Mutating a minibinder against a bacterial HigB toxin

The target is a HigB family toxin from a bacterial type II toxin-antitoxin system. Its site spans several strands, an adjoining helix and nearby loops, and mixes hydrophobic side chains with charged, mostly basic ones.

Target sequence: MRVISEKTLRTFWERYPTAEKPLQAWLAEVKRAQWASPAQVKTRFPNASIIRDNRLVFDIGGTRFRLVVWINYTHQAIYVKWFGTHAEYDRIDVERVEP

Starting binder, 94 residues: SLTIKDVFKEFPFPDPELYEYFLKQMKKELKEYSQKKIKSEEDYEDLVFLMIMVMEMIKEELKRRRPTTEEAKELIKKIVKEEVEEFFEDLAEQ

The predicted pose of the binder on its target:
């Protein structure tokens, strides 16, 4: 699937250097994937949280980080929306992370 | 590969007035940024997919909020501006 964008992911690990390897591993998995549903995402990433059918939260670097994404299954694209520590994530309202 | 023209044809809003307003806002924001910062085919393709994602996000918010036409226009303006600005800011950080 296509990630919008890999440059955005780079800005995330420039802010959090210890996230670089886990984000690169996540990116490699996503680029090879052809997920058609949230269930298929959860088969590969069992700890992913489904907020809505097309909005997901991934655990990155074990429990240290959260990556919030929008997925378009028809066009096979993932739009990365937010990244931060678990503590930062607990302080935001993920349903209010604006599109 | 998808193009900007394909996006405009494939993802119409149910309301023609809101669709025209979306197109107006998107063209406005893209005019300010795309000529200066699009450096590669990859960047162009990312932009095309961004437009698809923004359109779908707006459609979902319109369905969820059920706003008046004027409220919908304000939502479209806000989302398009924020998402396009963020995209081009991320490009500039490279």
């Amino acid at each position: 699937m296509r990630v919008i964008s890999e440059k955005t992911l780079r800005t995330f690990w420039e802010r959090y250097p210890t996230a670089e390897k886990p984000l690169q591993a996540w990116l490699a998995e996503v680029k090879r994937a052809q997920w058609a549903s949230p269930a298929q995402v959860k088969t590969r990433f069992p700890n992913a949280s489904i907020i809505r059918d097309n909005r997901l939260v991934f655990d990155i670097g074990g429990t240290r980080f959260r990556l919030v994404v929008w997925i378009n299954y028809t066009h096979q694209a993932i739009y990365v929306k937010w990244f931060g520590t678990h503590a930062e994530y607990d302080r935001i309202d993920v349903e209010r992370v604006e599109p | 590969s998808l193009t900007i023209k394909d996006v405009f044809k494939e993802f119409p809003f149910p309301d023609p007035e809101l669709y025209e307003y979306f197109l107006k806002q998107m063209k406005k924001e893209l005019k300010e940024y795309s000529q200066k910062k699009i450096k590669s085919e990859e960047d162009y393709e990312d932009l095309v997919f961004l437009m698809i994602m923004v359109m779908e996000m707006i459609k979902e918010e319109l369905k969820r909020r059920r706003p008046t036409t004027e409220e919908a226009k304000e939502l479209i303006k806000k989302i398009v501006k924020e998402e396009v600005e963020e995209f081009f800011e991320d490009l500039a950080e490279q």

All structures and outcomes here are computed, so every verdict on binding is a prediction rather than a measurement.

The binder's third helix lies across the target's R2, I4, W70 and Y79, while its fourth reaches from the target's P99 and K81 to K7 and T8. Each candidate mutates the incumbent, the best design so far, which is initially the starting binder.

The first candidate carries E10P and E42Q. Binder E10 grazes the target's H75, while E42 makes a backbone hydrogen bond to target R2 and sits near the like-charged E6. The pair may render the binder less potent than the incumbent, by prediction, and is dropped. Q42 keeps the hydrogen bond without the repulsion, and P10 has no steady contact. The contacts hardly explain the loss, though proline may constrain its loop.

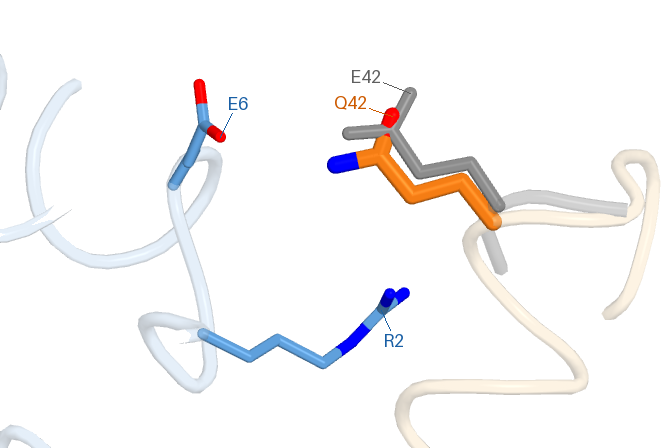
E42Q beside target R2 and E6, with the old side chain gray, the new one orange and target residues blue. These views use one predicted model apiece and draw its polar contacts as dashes; the text follows the consensus of the predictions, so the two can differ.

Next come E60W, R64Q, L91A and Q94D. Binder E60 forms a salt bridge with target R55, and R64 lies near target R52. L91 and Q94 pack on target K7, with Q94 also hydrogen bonding to its backbone and to R10. In this variant, the predicted interaction is greatly weakened. The model finds no reliable placement for the binder. Stripping contacts from separate ends of the interface may be too much at once.

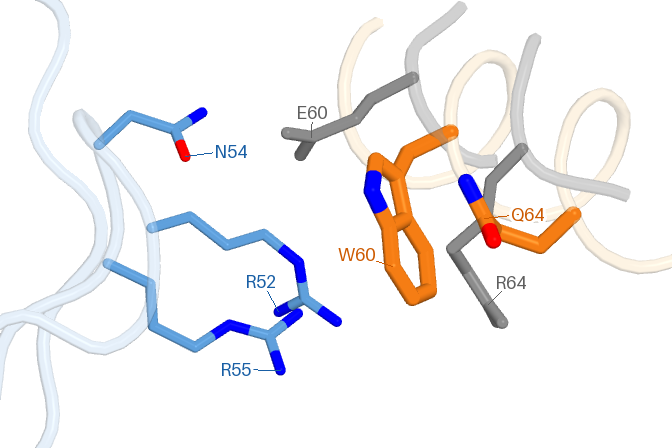
E60W and R64Q with target R52, N54 and R55.

Another candidate combines F11L, E45Q, F49L and I52L. Binder F11 and I52 rest on target H75, E45 pairs with target R2, and F49 covers target R2, I4 and A77. Given these mutations, the model expects diminished binding. L49 and L52 keep their partners, but L11 leaves H75 and Q45 only brushes R2. Elsewhere, binder E83 and L91 lose packing, while D46 and R64 gain some. Losing the ring against H75 is one plausible cost.

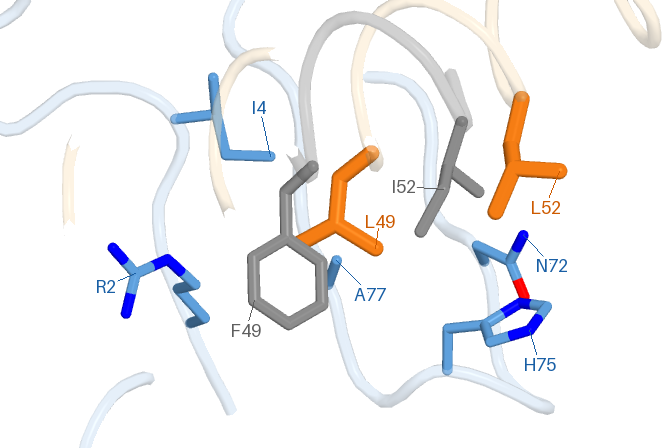
F49L and I52L with target R2, I4, N72, H75 and A77.

D46N, E60K, D90E and E93G alter acidic positions. Binder D46 and E60 form salt bridges with target R2 and R55 respectively, D90 hydrogen bonds to target T8, and E93 packs on target T11. With these in place, predicted binding is far weaker than for the incumbent, and no dependable pose emerges. Neutralizing one arginine's partner and reversing the charge of another's probably suits this basic surface poorly, and glycine may loosen the helix.

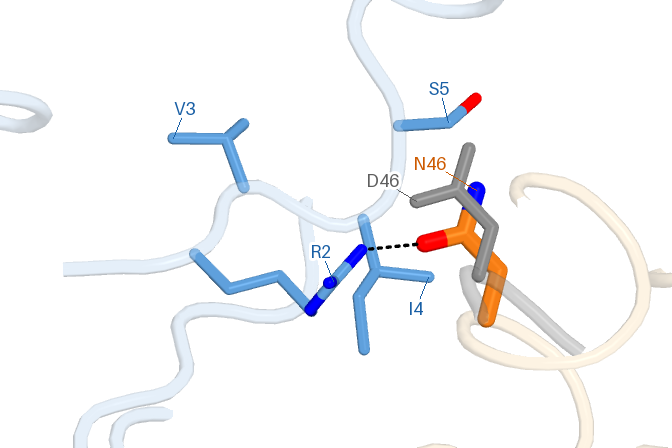
D46N with target R2, V3, I4 and S5.

K78Y and E93A change binder K78, which has no steady target contact, and E93, which lies against target T11. They have essentially no effect on predicted binding, so the incumbent stays. Y78 also makes no lasting contact, and A93 barely reaches T11. The packing at 93 appears dispensable.

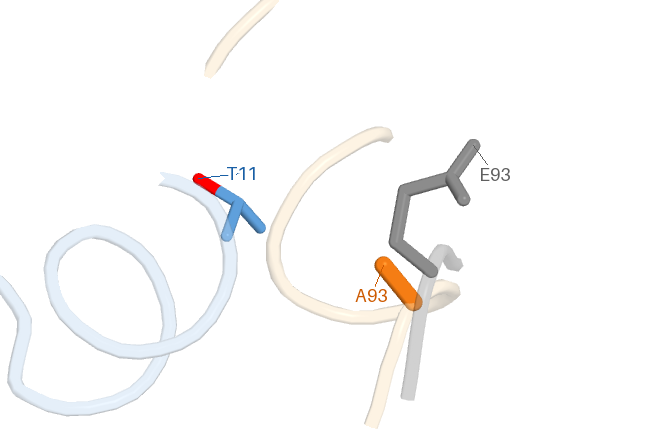
E93A beside target T11.

The next set is L2F, E45V, M57V and E83W. Binder L2 is uninvolved, E45 pairs with target R2, and M57 packs on target W70, Y79 and P99. E83 touches target Y79 and P99, hydrogen bonding to the former, and forms a salt bridge with K81. When these are introduced, modelled binding is left essentially unchanged, and they are not kept. V45 packs on R2, V57 loses Y79, and W83 covers W70, Y79 and P99. New hydrophobic packing may offset the lost salt bridges.

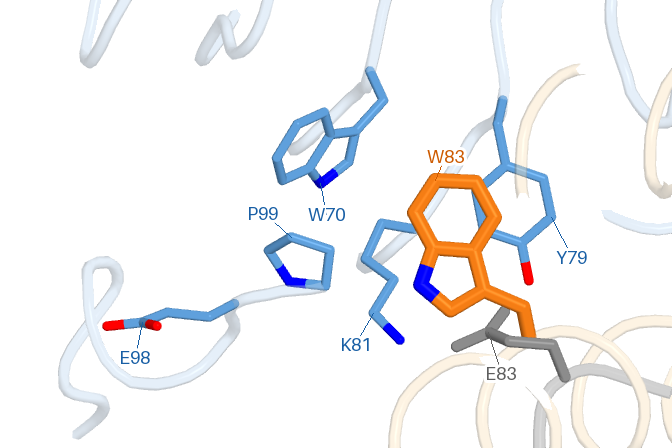
E83W with target W70, Y79, K81, E98 and P99.

F49Y and M57W enlarge the binder side chains that lie over the target's R2, I4 and A77 and its W70, Y79 and P99, respectively. The prediction is that they may leave the binder equally potent, so the incumbent stands. Y49 keeps the same partners, while W57 holds W70 but trades Y79 and P99 for E98. Extra bulk seems to be accommodated without benefit.

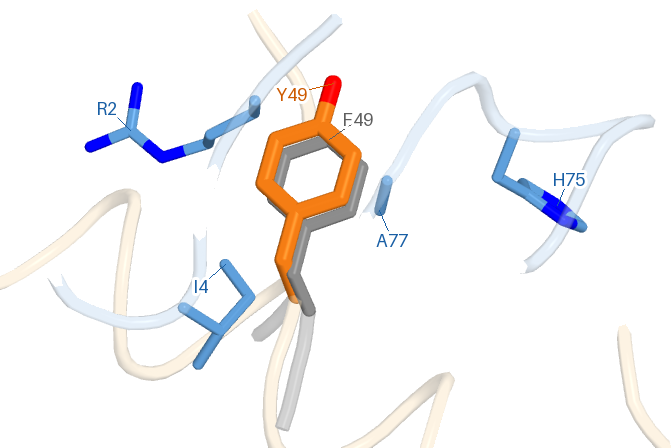
F49Y with target R2, I4, H75 and A77.

F11L and I52L return alongside E45D and E61D. Binder F11 and I52 contact target H75, E45 pairs with target R2, and E61 pairs with target R55 while packing on P99. In this variant, the computed interaction is weakened. D45 keeps its salt bridge and L52 its packing, but L11 and D61 lose touch. Binder E42's bond to R2 and E86's bridge to target K81 also disappear. The smaller side chains at 11 and 61 may simply fall short.

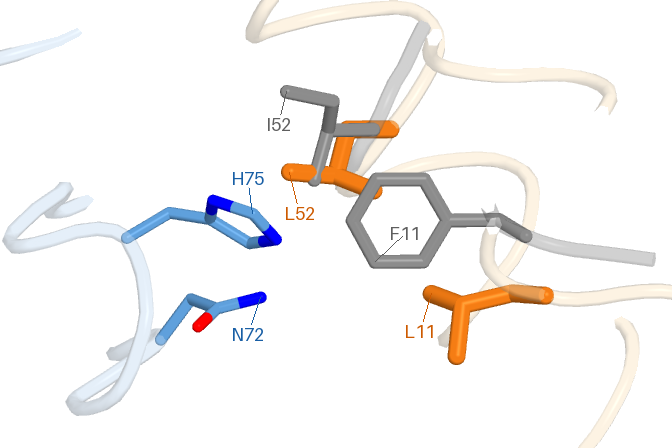
I52L and F11L with target N72 and H75.

Then come F11M, D46E, F49E and E83H. Binder F11 touches target H75, D46 pairs with target R2, F49 covers the patch around target I4, and E83 engages target Y79, K81 and P99. Given this set, the model expects sharply diminished binding and cannot place the binder with confidence. A carboxylate against the target's nonpolar I4 and A77 is a likely liability, since burying charge costs hydration, although it is not tested alone.

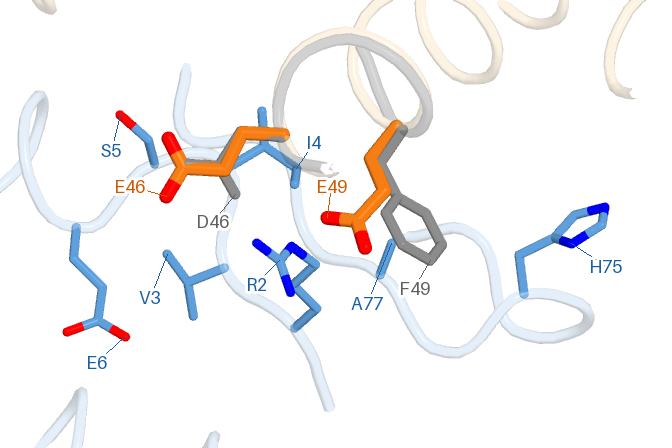
F49E and D46E overlaid on the incumbent's pose, with target R2, V3, I4, S5, E6, H75 and A77.

E42K, M53E, E82D and E83R follow. Binder E42 bonds to target R2, M53 nestles among target W70, I71, N72 and Y79, E82 has no steady partner, and E83 pairs with target K81. With these in place, predicted binding is much weaker, and the pose is uncertain. E53 would put charge into a largely hydrophobic contact and R83 would face a lysine, so either could be responsible.

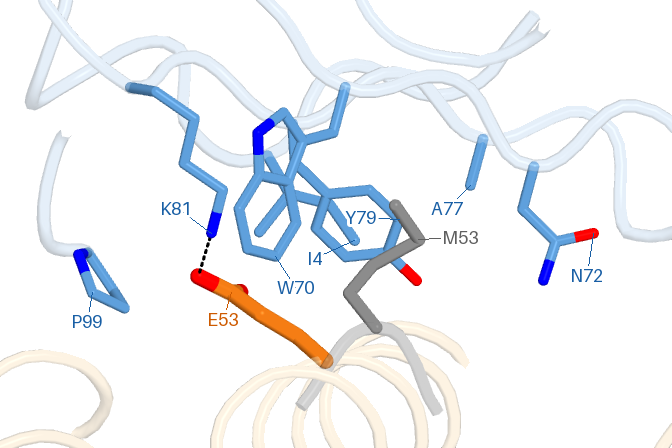
M53E with target I4, W70, N72, A77, Y79, K81 and P99.

E42L and E45K both change binder partners of the target's R2, the first a backbone hydrogen bond and the second a salt bridge. Together they severely weaken predicted binding, leaving no trustworthy pose. Since valine is tolerated at 45 in another combination, the lost bridge alone is an unlikely cause. Lysine repelling R2, with the acid at 42 also gone, fits better.

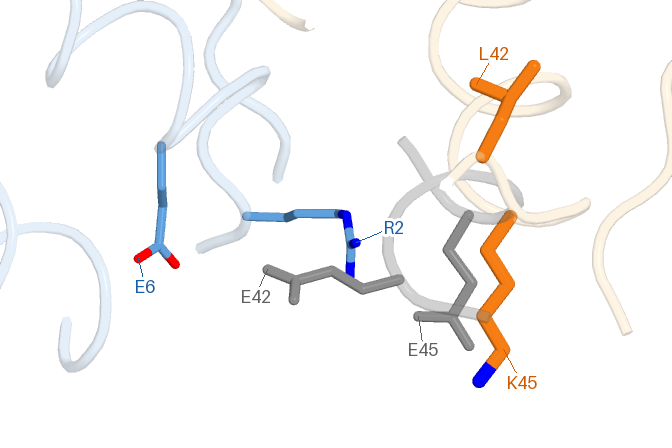
E45K and E42L overlaid on the incumbent's pose, with target R2 and E6.

The next candidate has E42D, F49L, I52L and Q94N. Binder E42 and F49 meet the target around R2, I52 touches target H75, and Q94 grips target K7 and R10. When these are introduced, modelled binding is weakened. D42 adds a salt bridge to R2 and L49 a backbone hydrogen bond to target Y79, but N94 retains only packing on K7. Binder M53, M57 and D90 also shed packing. The shorter amide's lost hydrogen bonds may help outweigh the gains.

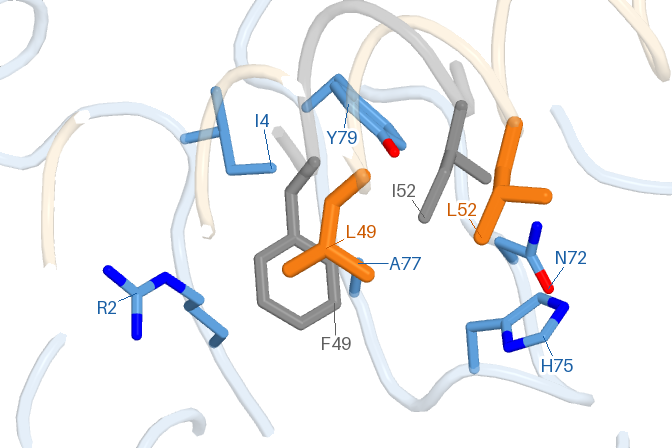
F49L and I52L with target R2, I4, N72, H75, A77 and Y79.

F49L is now paired with E83N. Binder F49 covers target R2, I4 and A77, and E83 hydrogen bonds to target Y79, pairs with K81 and packs on P99. These mutations may render the binder more potent, according to the model, and the candidate becomes the incumbent. L49 stays on R2 and I4. N83 hydrogen bonds to Y79, K81 and the backbone of P99, and binder E61 gains a salt bridge to target R52. An amide both donates and accepts hydrogen bonds, which may suit this corner better than a carboxylate.

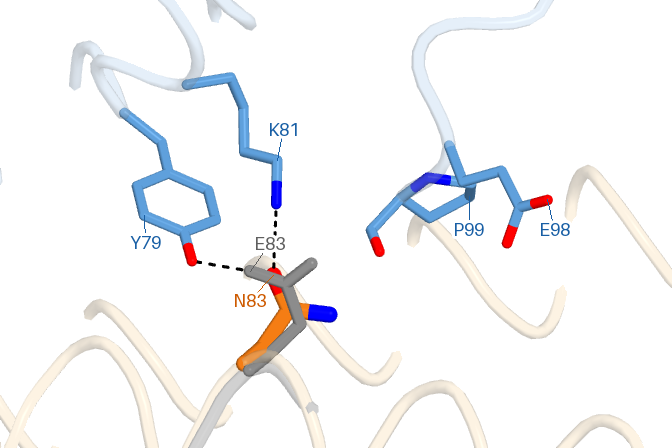
E83N with target Y79, K81, E98 and P99.

On this background come I52L and E56Q. Binder I52 rests on target H75, and E56 skims target N72. In this variant, the predicted interaction is preserved, and neither mutation is adopted. Both new residues behave like the old ones, while binder L50 gains target I4 and E61 loses target R52. This suggests that I52L contributed little to the earlier losses.

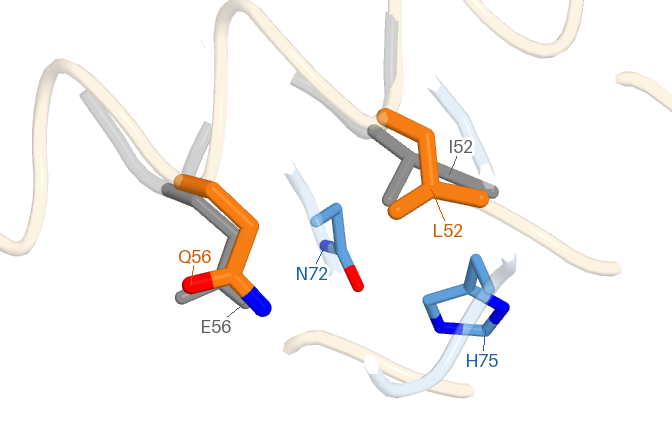
I52L and E56Q with target N72 and H75.

R66H and N83E change a binder loop residue with no steady contact and the asparagine bonded to target Y79, K81 and P99. Given the pair, the model expects greatly diminished binding. H66 makes no lasting contact either. E83 holds Y79 and restores the K81 salt bridge but loses the P99 backbone bond, and binder L91 slips off target K7. This points to N83, more than L49, as the source of the earlier gain, although an indirect effect of R66H cannot be excluded.

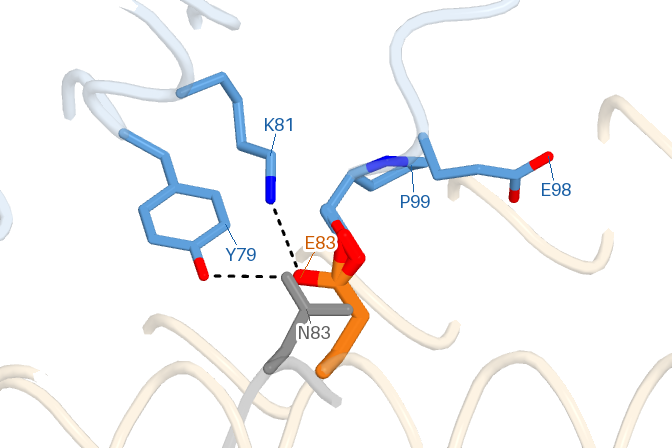
N83E with target Y79, K81, E98 and P99.

E45Q, E56Q, E82K and E93L each replace a binder glutamate. E45 pairs with target R2, E56 and E82 lightly touch target N72 and E98 respectively, and E93 sits near the like-charged target E14. With these in place, predicted binding is stronger than for the incumbent, and all are carried forward. Q56 now packs on target N54 and N72 and hydrogen bonds to N72 and the I71 backbone. K82 bonds to the E98 backbone despite lying near target K81. Q45 and L93 barely contact R2 and T11. New hydrogen bonds and relief from repulsion plausibly outweigh the lost salt bridges of E45 and E61. No single mutation earns the credit, and E56Q made no such bonds when paired with I52L.

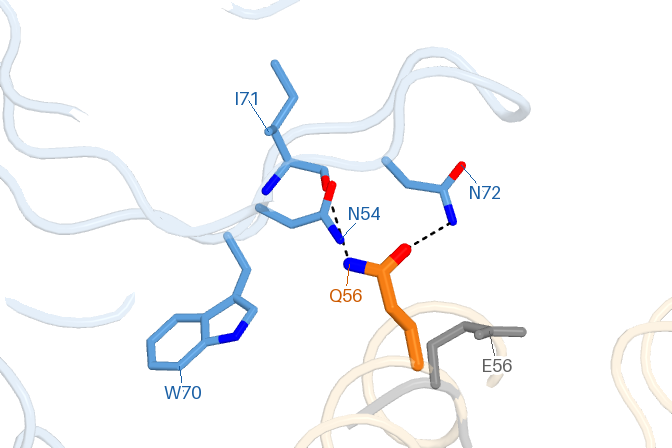
E56Q with target N54, W70, I71 and N72.

That candidate is the best overall, carrying E45Q, F49L, E56Q, E82K, E83N and E93L. Its modelled interface is confident, and it is predicted to bind far better than the start.

Final binder: SLTIKDVFKEFPFPDPELYEYFLKQMKKELKEYSQKKIKSEEDYQDLVLLMIMVMQMIKEELKRRRPTTEEAKELIKKIVKKNVEEFFEDLALQ

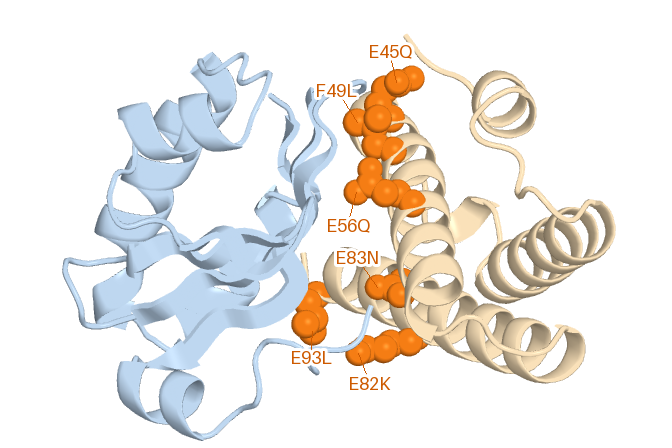
The final complex, with the target pale blue, the binder pale orange and the mutated side chains as orange spheres.

The predictions favor a hydrophobic center, with binder L49 and L50 over target I4, and M53 and M57 against target W70 and Y79. Size is negotiable at 49 and 57. Around that center they favor neutral amides: most clearly N83 among target Y79, K81 and P99, and more tentatively Q56 by target I71 and N72, and Q94 at target K7 and R10. The best design also keeps F11 on target H75, and the acids D43, D46 and E86 opposite target K7, R2 and K81, while acids at 45 and 93 appear expendable. The changes to avoid, inferred from combined mutations, are charge at 49 or 53, lysine at 45 or 60 facing the target's arginines, and shorter side chains at 11, 61 or 94 that no longer reach their partners.